# Tuning a minibinder against a Paenibacillus JAB domain-containing protein

The starting design is a helical minibinder of 65 residues, set against a JAB domain-containing protein from Paenibacillus.

Target sequence: MIIMSSIARITPDALEAMLRSCLASPLEECCGIAACRLDDPLRIVTAVLPVPNGHADSGTRYAFGPEQWVALFYRLRREGLDAAGIYHSHPRTPAFPSDLDRSHPMWTRSDADEPSGIAGGLVMWIVSLMDRDRPEIAAFRPSRAGLRKLVLAEVRV

Starting binder: MENDIIMFRYLAEQTDSYNALKAIEGAVDQLLKEVSPDDKKSRRMLLKLRKLVRKKIKKAKKAMQ

This is the structural model for those sequences.
């Protein structure tokens, strides 16, 4: 039996939207929010909100600033949505976290107040466009041993 | 709920900007209005986060003067 925290659930429409967002600028790293419905206990990604990855910040090229994230938070609420994950693309590398991805404080779990194992958290989605005819998508969750790859499940509704 | 709390805690720890901290405080207050009475863990985390944010707001406000 697969524990709920080891599965990343996404609808086909949201998956297509995620891919389309990344393929619109396939040579650049793009990013955005993978959103679920507010109060969905399964955290199924049903919507994608691309976020402009305008100017790369040193070491945080897809990190959102505080005011930007607060604005996204209120926007998601107005649409009955919640952030389930953050996606970004790898134009020329596989769908695995880079050293930079792994070292980002947002994805390292050191919070002693968080239950281990099944605790909820943001899921990192990576879209690899290394083979544009066959994009690779993978999802990861922070754990004490680093980023743990999830089983991807497309949920048809 | 937990994703928002984790993210706002991270953001609050990374910034000393008064405007950013005030924005985070507003979002934390909104989450406190939304949290279920049965979700004692999230409520505890939110109260702890609000205390952190308010402490940093006082510090940032003093530095602006």
């Amino acid at each position: 039996m697969i524990i709920m925290s080891s599965i990343a659930r996404i609808t086909p429409d949201a998956l297509e939207a995620m891919l389309r967002s990344c393929l619109a600028s396939p040579l650049e790293e793009c990013c955005g929010i993978a959103a679920c419905r507010l109060d969905d206990p399964l955290r199924i990604v049903t919507a994608v909100l691309p976020v402009p990855n305008g100017h790369a910040d040193s070491g945080t090229r897809y990190a959102f600033g505080p005011e930007q994230w607060v604005a996204l938070f209120y926007r998601l609420r107005r649409e009955g949505l919640d952030a389930a994950g953050i996606y970004h693309s790898h134009p020329r590398t596989p769908a695995f976290p880079s050293d930079l991805d792994r070292s980002h404080p947002m994805w390292t779990r050191s919070d002693a107040d968080e239950p281990s194992g099944i605790a909820g958290g943001l899921v990192m989605w990576i879209v690899s466009l290394m083979d544009r005819d066959r994009p690779e998508i993978a999802a990861f969750r922070p754990s004490r041993a680093g980023l743990r790859k999830l089983v991807l499940a497309e949920v048809r509704v | 709920m937990e994703n928002d709390i984790i993210m706002f805690r991270y953001l609050a720890e990374q910034t000393d900007s008064y405007n950013a901290l005030k924005a985070i405080e507003g979002a934390v207050d909104q989450l406190l209005k939304e949290v279920s009475p049965d979700d004692k863990k999230s409520r505890r985390m939110l109260l702890k986060l609000r205390k952190l944010v308010r402490k940093k707001i006082k510090k940032a406000k003093k530095a602006m003067q």

The binder's first two helices cover a largely hydrophobic target patch formed by Pro66, Trp69, Val70, Phe73 and Tyr74. Its first helix also reaches target Met106 and Leu122, while binder Asp4 and Glu34 form salt bridges with target Arg77.

Every structure and every verdict on binding here comes from computation, not measurement. Each step makes its substitutions on the running best, initially the starting design, and is compared with it.

## Step 1: G26K and E34L

With G26K and E34L, predicted affinity falls sharply. In the binder's second helix, Gly26 had a backbone hydrogen bond to target Tyr74, which lysine only grazes. Leucine cannot keep Glu34's salt bridge to target Arg77. Either loss could matter, and neither substitution is kept.

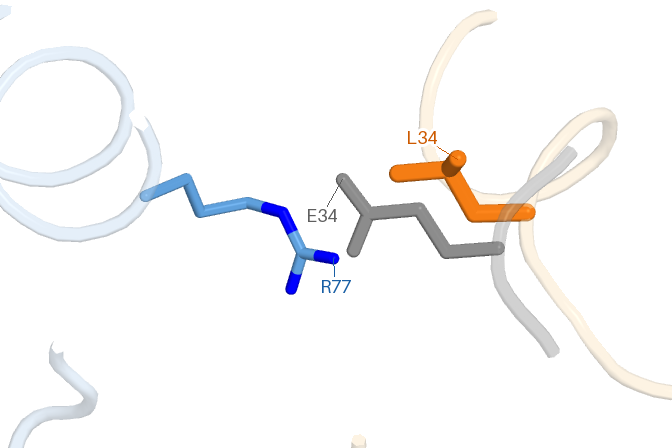
E34L beside target Arg77, with the old side chain gray, the new one orange and target residues blue. Only one of the repeated predictions is pictured each time, with dashes for its possible hydrogen bonds; the discussion ignores those that don't recur across predictions.

## Step 2: D4E and K41R

D4E and K41R give what is expected to be a much weaker binder. Glu4, in the first helix, still pairs with target Arg77 but loses aspartate's packing against target Phe73. Binder Arg41 gains polar bonds to target Glu114 and Ser116, so the contacts hardly explain so large a drop. Both are discarded.

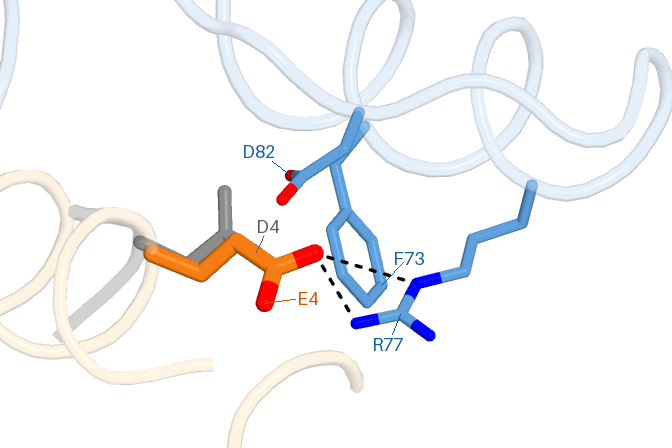
D4E with target Phe73, Arg77 and Asp82.

## Step 3: I6F and M7I

Predicted affinity rises with I6F and M7I, both in the first helix. Ile6 had no stable contact, whereas phenylalanine reaches target Met106 and Arg109. Ile7 stays on target Trp69 and trades Met106 for Leu122. Together they probably bury more nonpolar surface, and this becomes the running best.

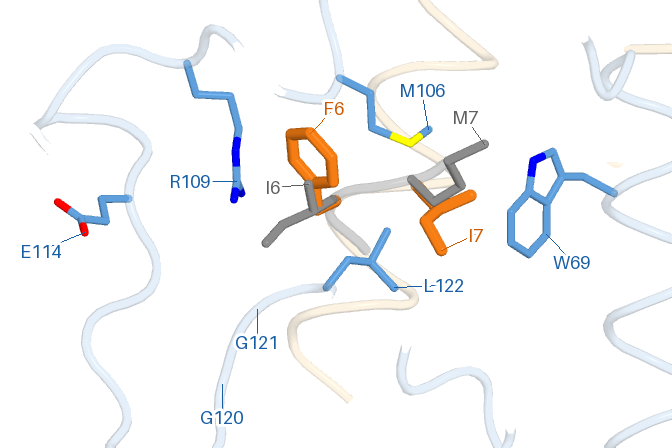
I6F and M7I among target Trp69, Met106, Arg109 and Leu122.

## Step 4: Y10D and G26R

The design with Y10D and G26R is predicted to bind far worse. Binder Tyr10 lay against target His104, Pro105 and Met106; the small, charged aspartate instead hydrogen-bonds to target Tyr62. Binder Phe6 also loses Met106. Since Arg26 keeps the backbone bond to target Tyr74, lost aromatic packing is the likelier cause. Neither is retained.

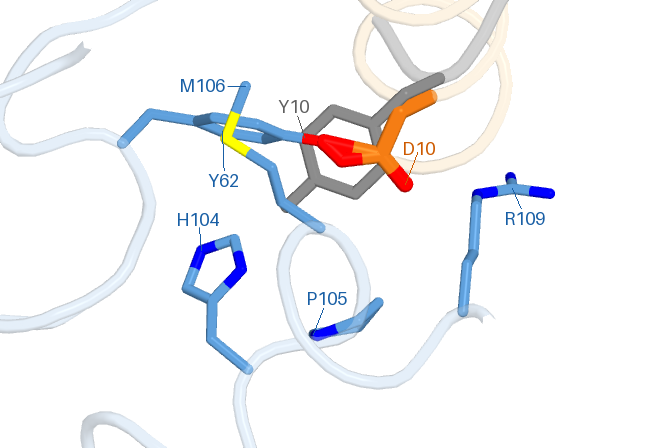
Y10D near target Tyr62, His104, Pro105 and Met106.

## Step 5: A20P and E34D

A20P and E34D leave predicted affinity about level. Binder Pro20 rests on target Pro66 as alanine did, and the shorter Asp34 still pairs with target Arg77, although binder Asp4 loses its own bridge there. Keeping an acid at 34 may be enough. The running best stands.

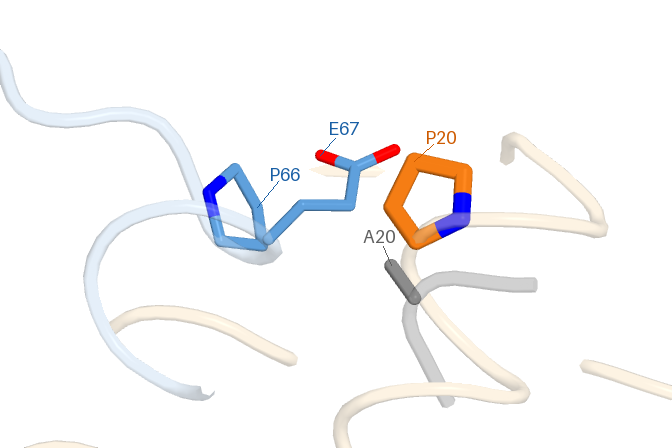
A20P next to target Pro66 and Glu67.

## Step 6: A27V and M45K

After A27V and M45K, the design is expected to be a stronger binder. In the second helix, Ala27 touched target Val70 and Phe73, and valine's extra methyl groups also reach Tyr74. In the third, Lys45 forms a salt bridge with target Glu114 where methionine had no lasting contact. Either may help, and both join the running best.

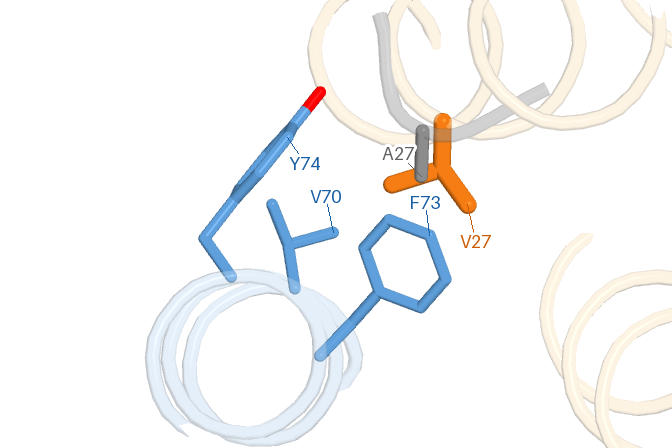
A27V against target Val70, Phe73 and Tyr74.

## Step 7: E13D and L31I

Predicted binding barely moves with E13D and L31I. Shortening the binder's Glu13 breaks its salt bridge to target Arg109, while Ile31 covers target Phe73 as leucine did. That bridge therefore looks dispensable. Neither substitution is carried forward.

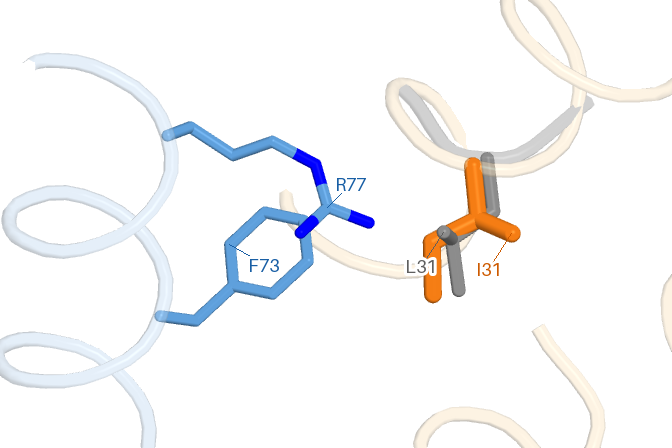
L31I beside target Phe73 and Arg77.

## Step 8: N3S and F8L

N3S with F8L is predicted to bind worse. Binder Phe8 sat against target Trp69, Val70 and Phe73, but leucine only brushes Trp69. Binder Ser3 keeps part of asparagine's hydrogen bonding to the target backbone, including Ala83. Losing the ring from this aromatic patch is a plausible cause, and the pair is dropped.

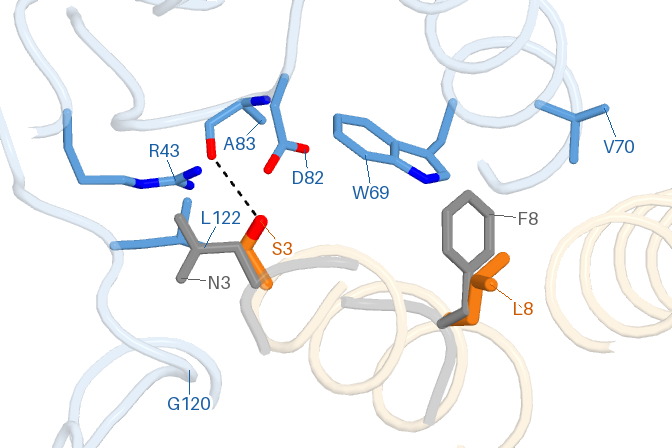
N3S and F8L with target Trp69, Val70, Ala83, Gly120 and Leu122.

## Step 9: E2Y and V27R

Predicted affinity falls steeply with E2Y and V27R. No reliable pose emerges, so the new contacts are unknown. Binder Glu2 had no consistent contact, whereas Val27 nestled among target Val70, Phe73 and Tyr74, probably a poor place for a long, charged side chain. Both are set aside.

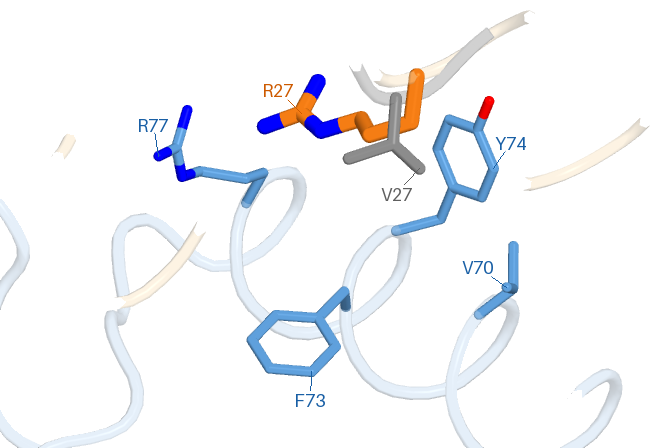
V27R with target Val70, Phe73, Tyr74 and Arg77.

## Step 10: N3Q and V27F

N3Q and V27F yield a much weaker predicted binder. Binder Gln3 gains a hydrogen bond to target Arg43 but keeps only the Ala83 bond from asparagine's backbone network. Binder Phe27 loses target Val70, and nearby Phe8 loses target Trp69, suggesting that the larger ring disturbs the fit. The running best is unchanged.

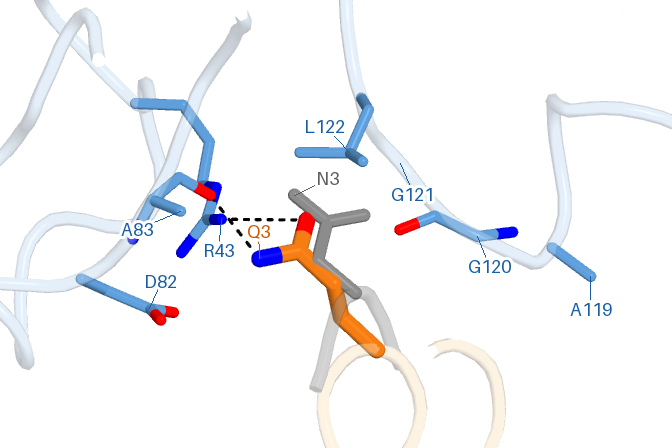
N3Q near target Arg43, Ala83, Gly120 and Leu122.

## Step 11: N3M and A23I

Combining N3M and A23I lowers predicted affinity. Binder Met3 touches target Ala83 and Leu122 without asparagine's hydrogen bonds. Binder Ile23 extends from target Val70 to Pro66 and Glu67, but binder Ile7, Gly26 and Gln30 lose contacts. The added bulk may shift how the helices sit. Neither is kept.

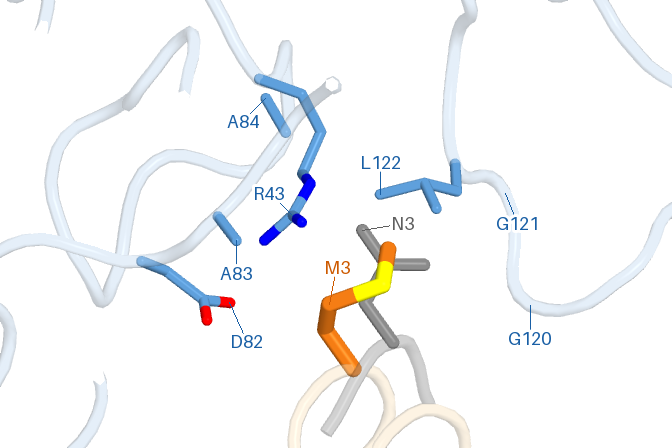
N3M with target Ala83, Gly120, Gly121 and Leu122.

## Step 12: N3A and Y10F

With N3A and Y10F, the design is predicted to bind better. Binder Ala3 gives up asparagine's side-chain hydrogen bonds, but touches target Leu122 and bonds backbone to backbone with Gly120, which binder Phe6 now also reaches. Binder Phe10 keeps target Pro105 and Met106 and adds Arg109. Closer packing may outweigh the lost bonds, though the credit cannot be divided. This is the new running best.

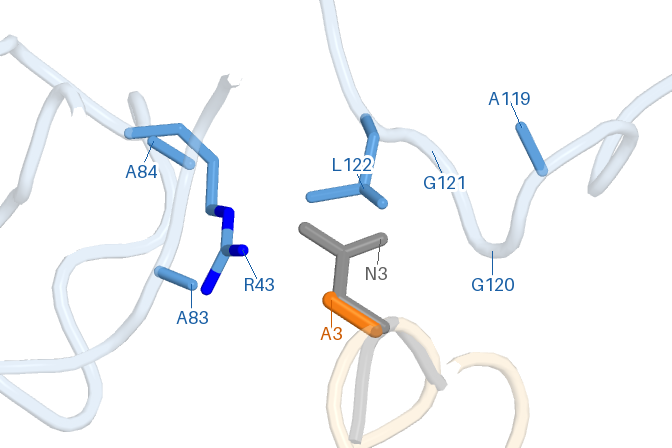
N3A beside target Ala83, Gly120 and Leu122.

## Step 13: F8L and L11A

Predicted affinity falls a long way with F8L and L11A. Binder Leu8 makes none of phenylalanine's stable contacts, and Ala11 keeps target Pro66 but no longer reaches Trp69. Shrinking both first-helix residues probably leaves that tryptophan poorly covered, and both substitutions are discarded.

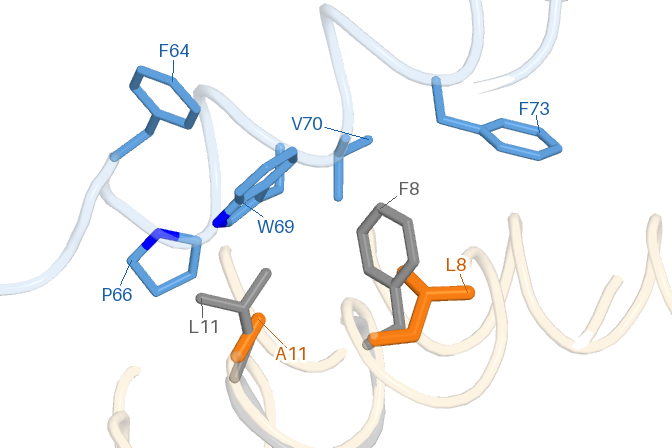
F8L and L11A facing target Pro66, Trp69, Val70 and Phe73.

## Step 14: F8V and E34Q

The F8V and E34Q variant is expected to be a far weaker binder. Binder Val8 falls short of the target patch that phenylalanine covered. Neutral Gln34 hydrogen-bonds to target Arg77 in place of a salt bridge. Both losses could contribute, and the running best stays.

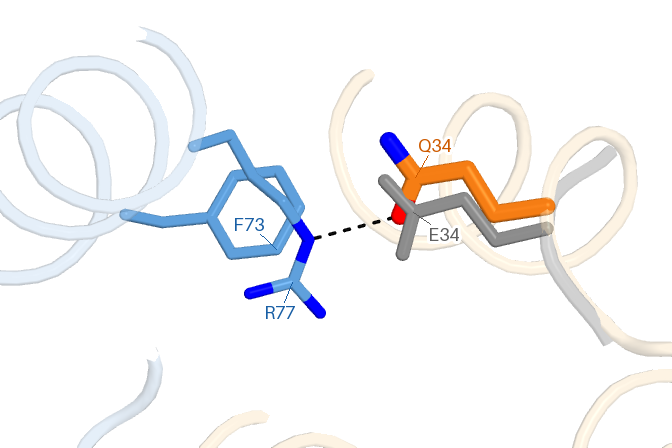
E34Q with target Phe73 and Arg77.

## Step 15: R9E and L11R

R9E and L11R make predicted binding much worse. Reversing the binder's charge at 9 removes a possible repulsion from target Arg109, but also the salt bridge to Asp111. Binder Arg11 hydrogen-bonds to the backbone of target Phe64, yet brings charge against Pro66 and Trp69, where leucine's nonpolar side chain probably suits better. Neither goes forward.

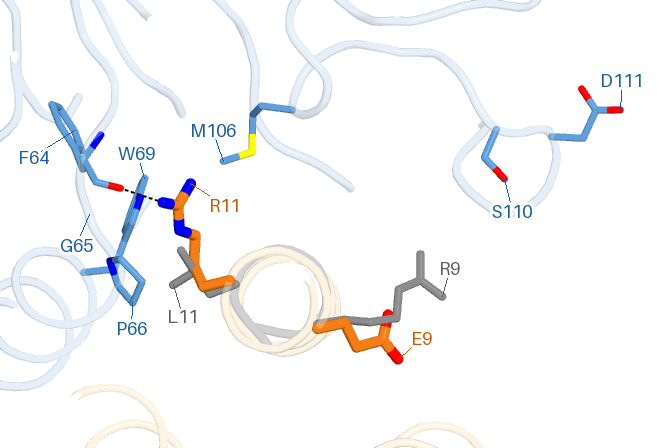
R9E and L11R around target Phe64, Pro66, Trp69 and Asp111.

## Step 16: F6I and L11V

F6I with L11V is predicted to bind about as well as the running best. Binder Ile6 keeps only target Leu122 from phenylalanine's broad footprint, while Val11 still meets target Pro66 and Trp69. The contacts do not explain why losing the ring costs so little, but it appears nonessential here. The pair is not adopted.

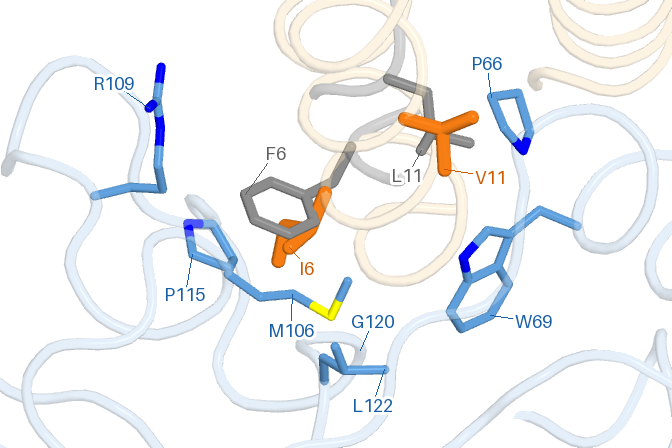
F6I and L11V with target Pro66, Trp69, Met106 and Leu122.

## Step 17: V27I and E34Q

Predicted affinity falls with V27I and E34Q. Binder Ile27 meets target Val70, Phe73 and Tyr74 just as valine did, whereas Gln34 scarcely reaches target Arg77. The missing salt bridge is the more visible explanation, although crowding at 27 remains possible. Both are dropped.

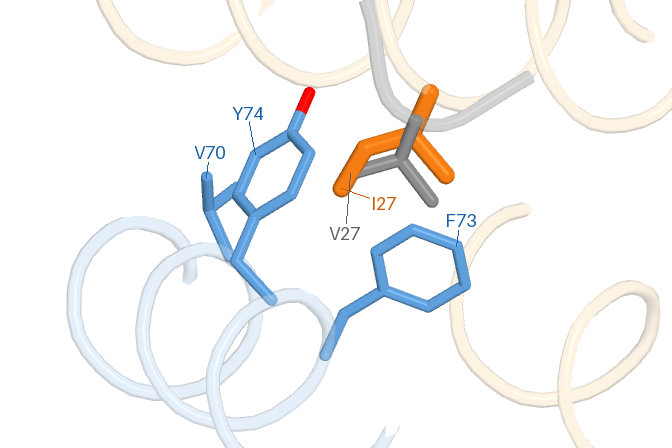
V27I against target Val70, Phe73 and Tyr74.

## Step 18: I7L and L31F

I7L and L31F are expected to give a much weaker binder. Binder Leu7 keeps target Trp69 but loses Leu122, and Phe31 contacts target Phe73 as leucine did. Binder Ala3, Asp4 and Phe6 also lose packing, so the altered shapes may unseat the first helix. Neither is kept.

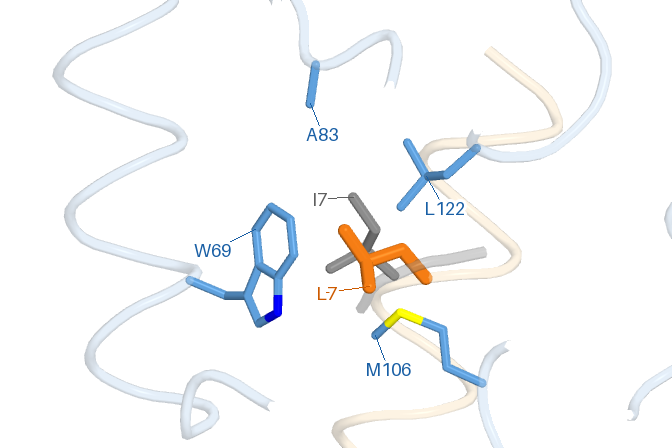
I7L among target Trp69, Ala83, Met106 and Leu122.

## The resulting design

The overall best comes from step 12 and carries N3A, I6F, M7I, Y10F, A27V and M45K. It is predicted to bind far better than the start, with a confidently modelled interface, although binder Lys45's salt bridge no longer appears.

Final binder: MEADIFIFRFLAEQTDSYNALKAIEGVVDQLLKEVSPDDKKSRRKLLKLRKLVRKKIKKAKKAMQ

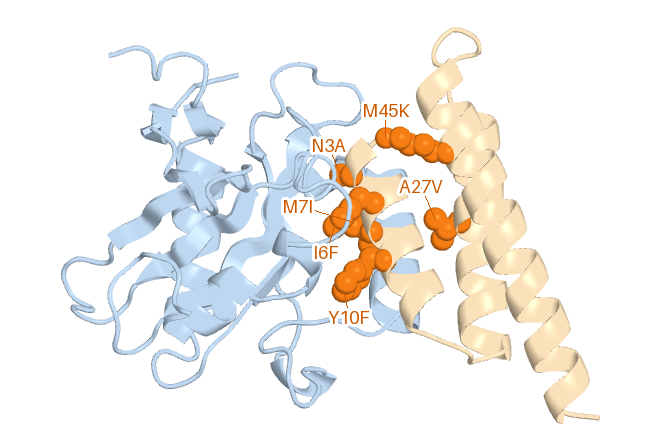
The final complex, with the target pale blue, the binder pale orange and side chains that differ from the start as orange spheres.

## What this target wants

Because substitutions came in pairs, preferences at single positions are inferences. The predictions favor a fitted hydrophobic face over target Pro66, Trp69, Val70 and Phe73: binder phenylalanine at 8, isoleucine at 7, leucine or valine at 11, valine at 27, and leucine or isoleucine at 31. Toward target Met106 and Leu122, they favor alanine at binder position 3, phenylalanine at 10 and a hydrophobic residue at 6. Target Arg77 is best met by binder aspartate at 4 and either acid at 34.

They argue against shrinking binder Phe8, neutralizing position 34, putting charge at 10, 11 or 27, replacing Gly26 with a long basic residue, or crowding 27 or 31 with an aromatic ring.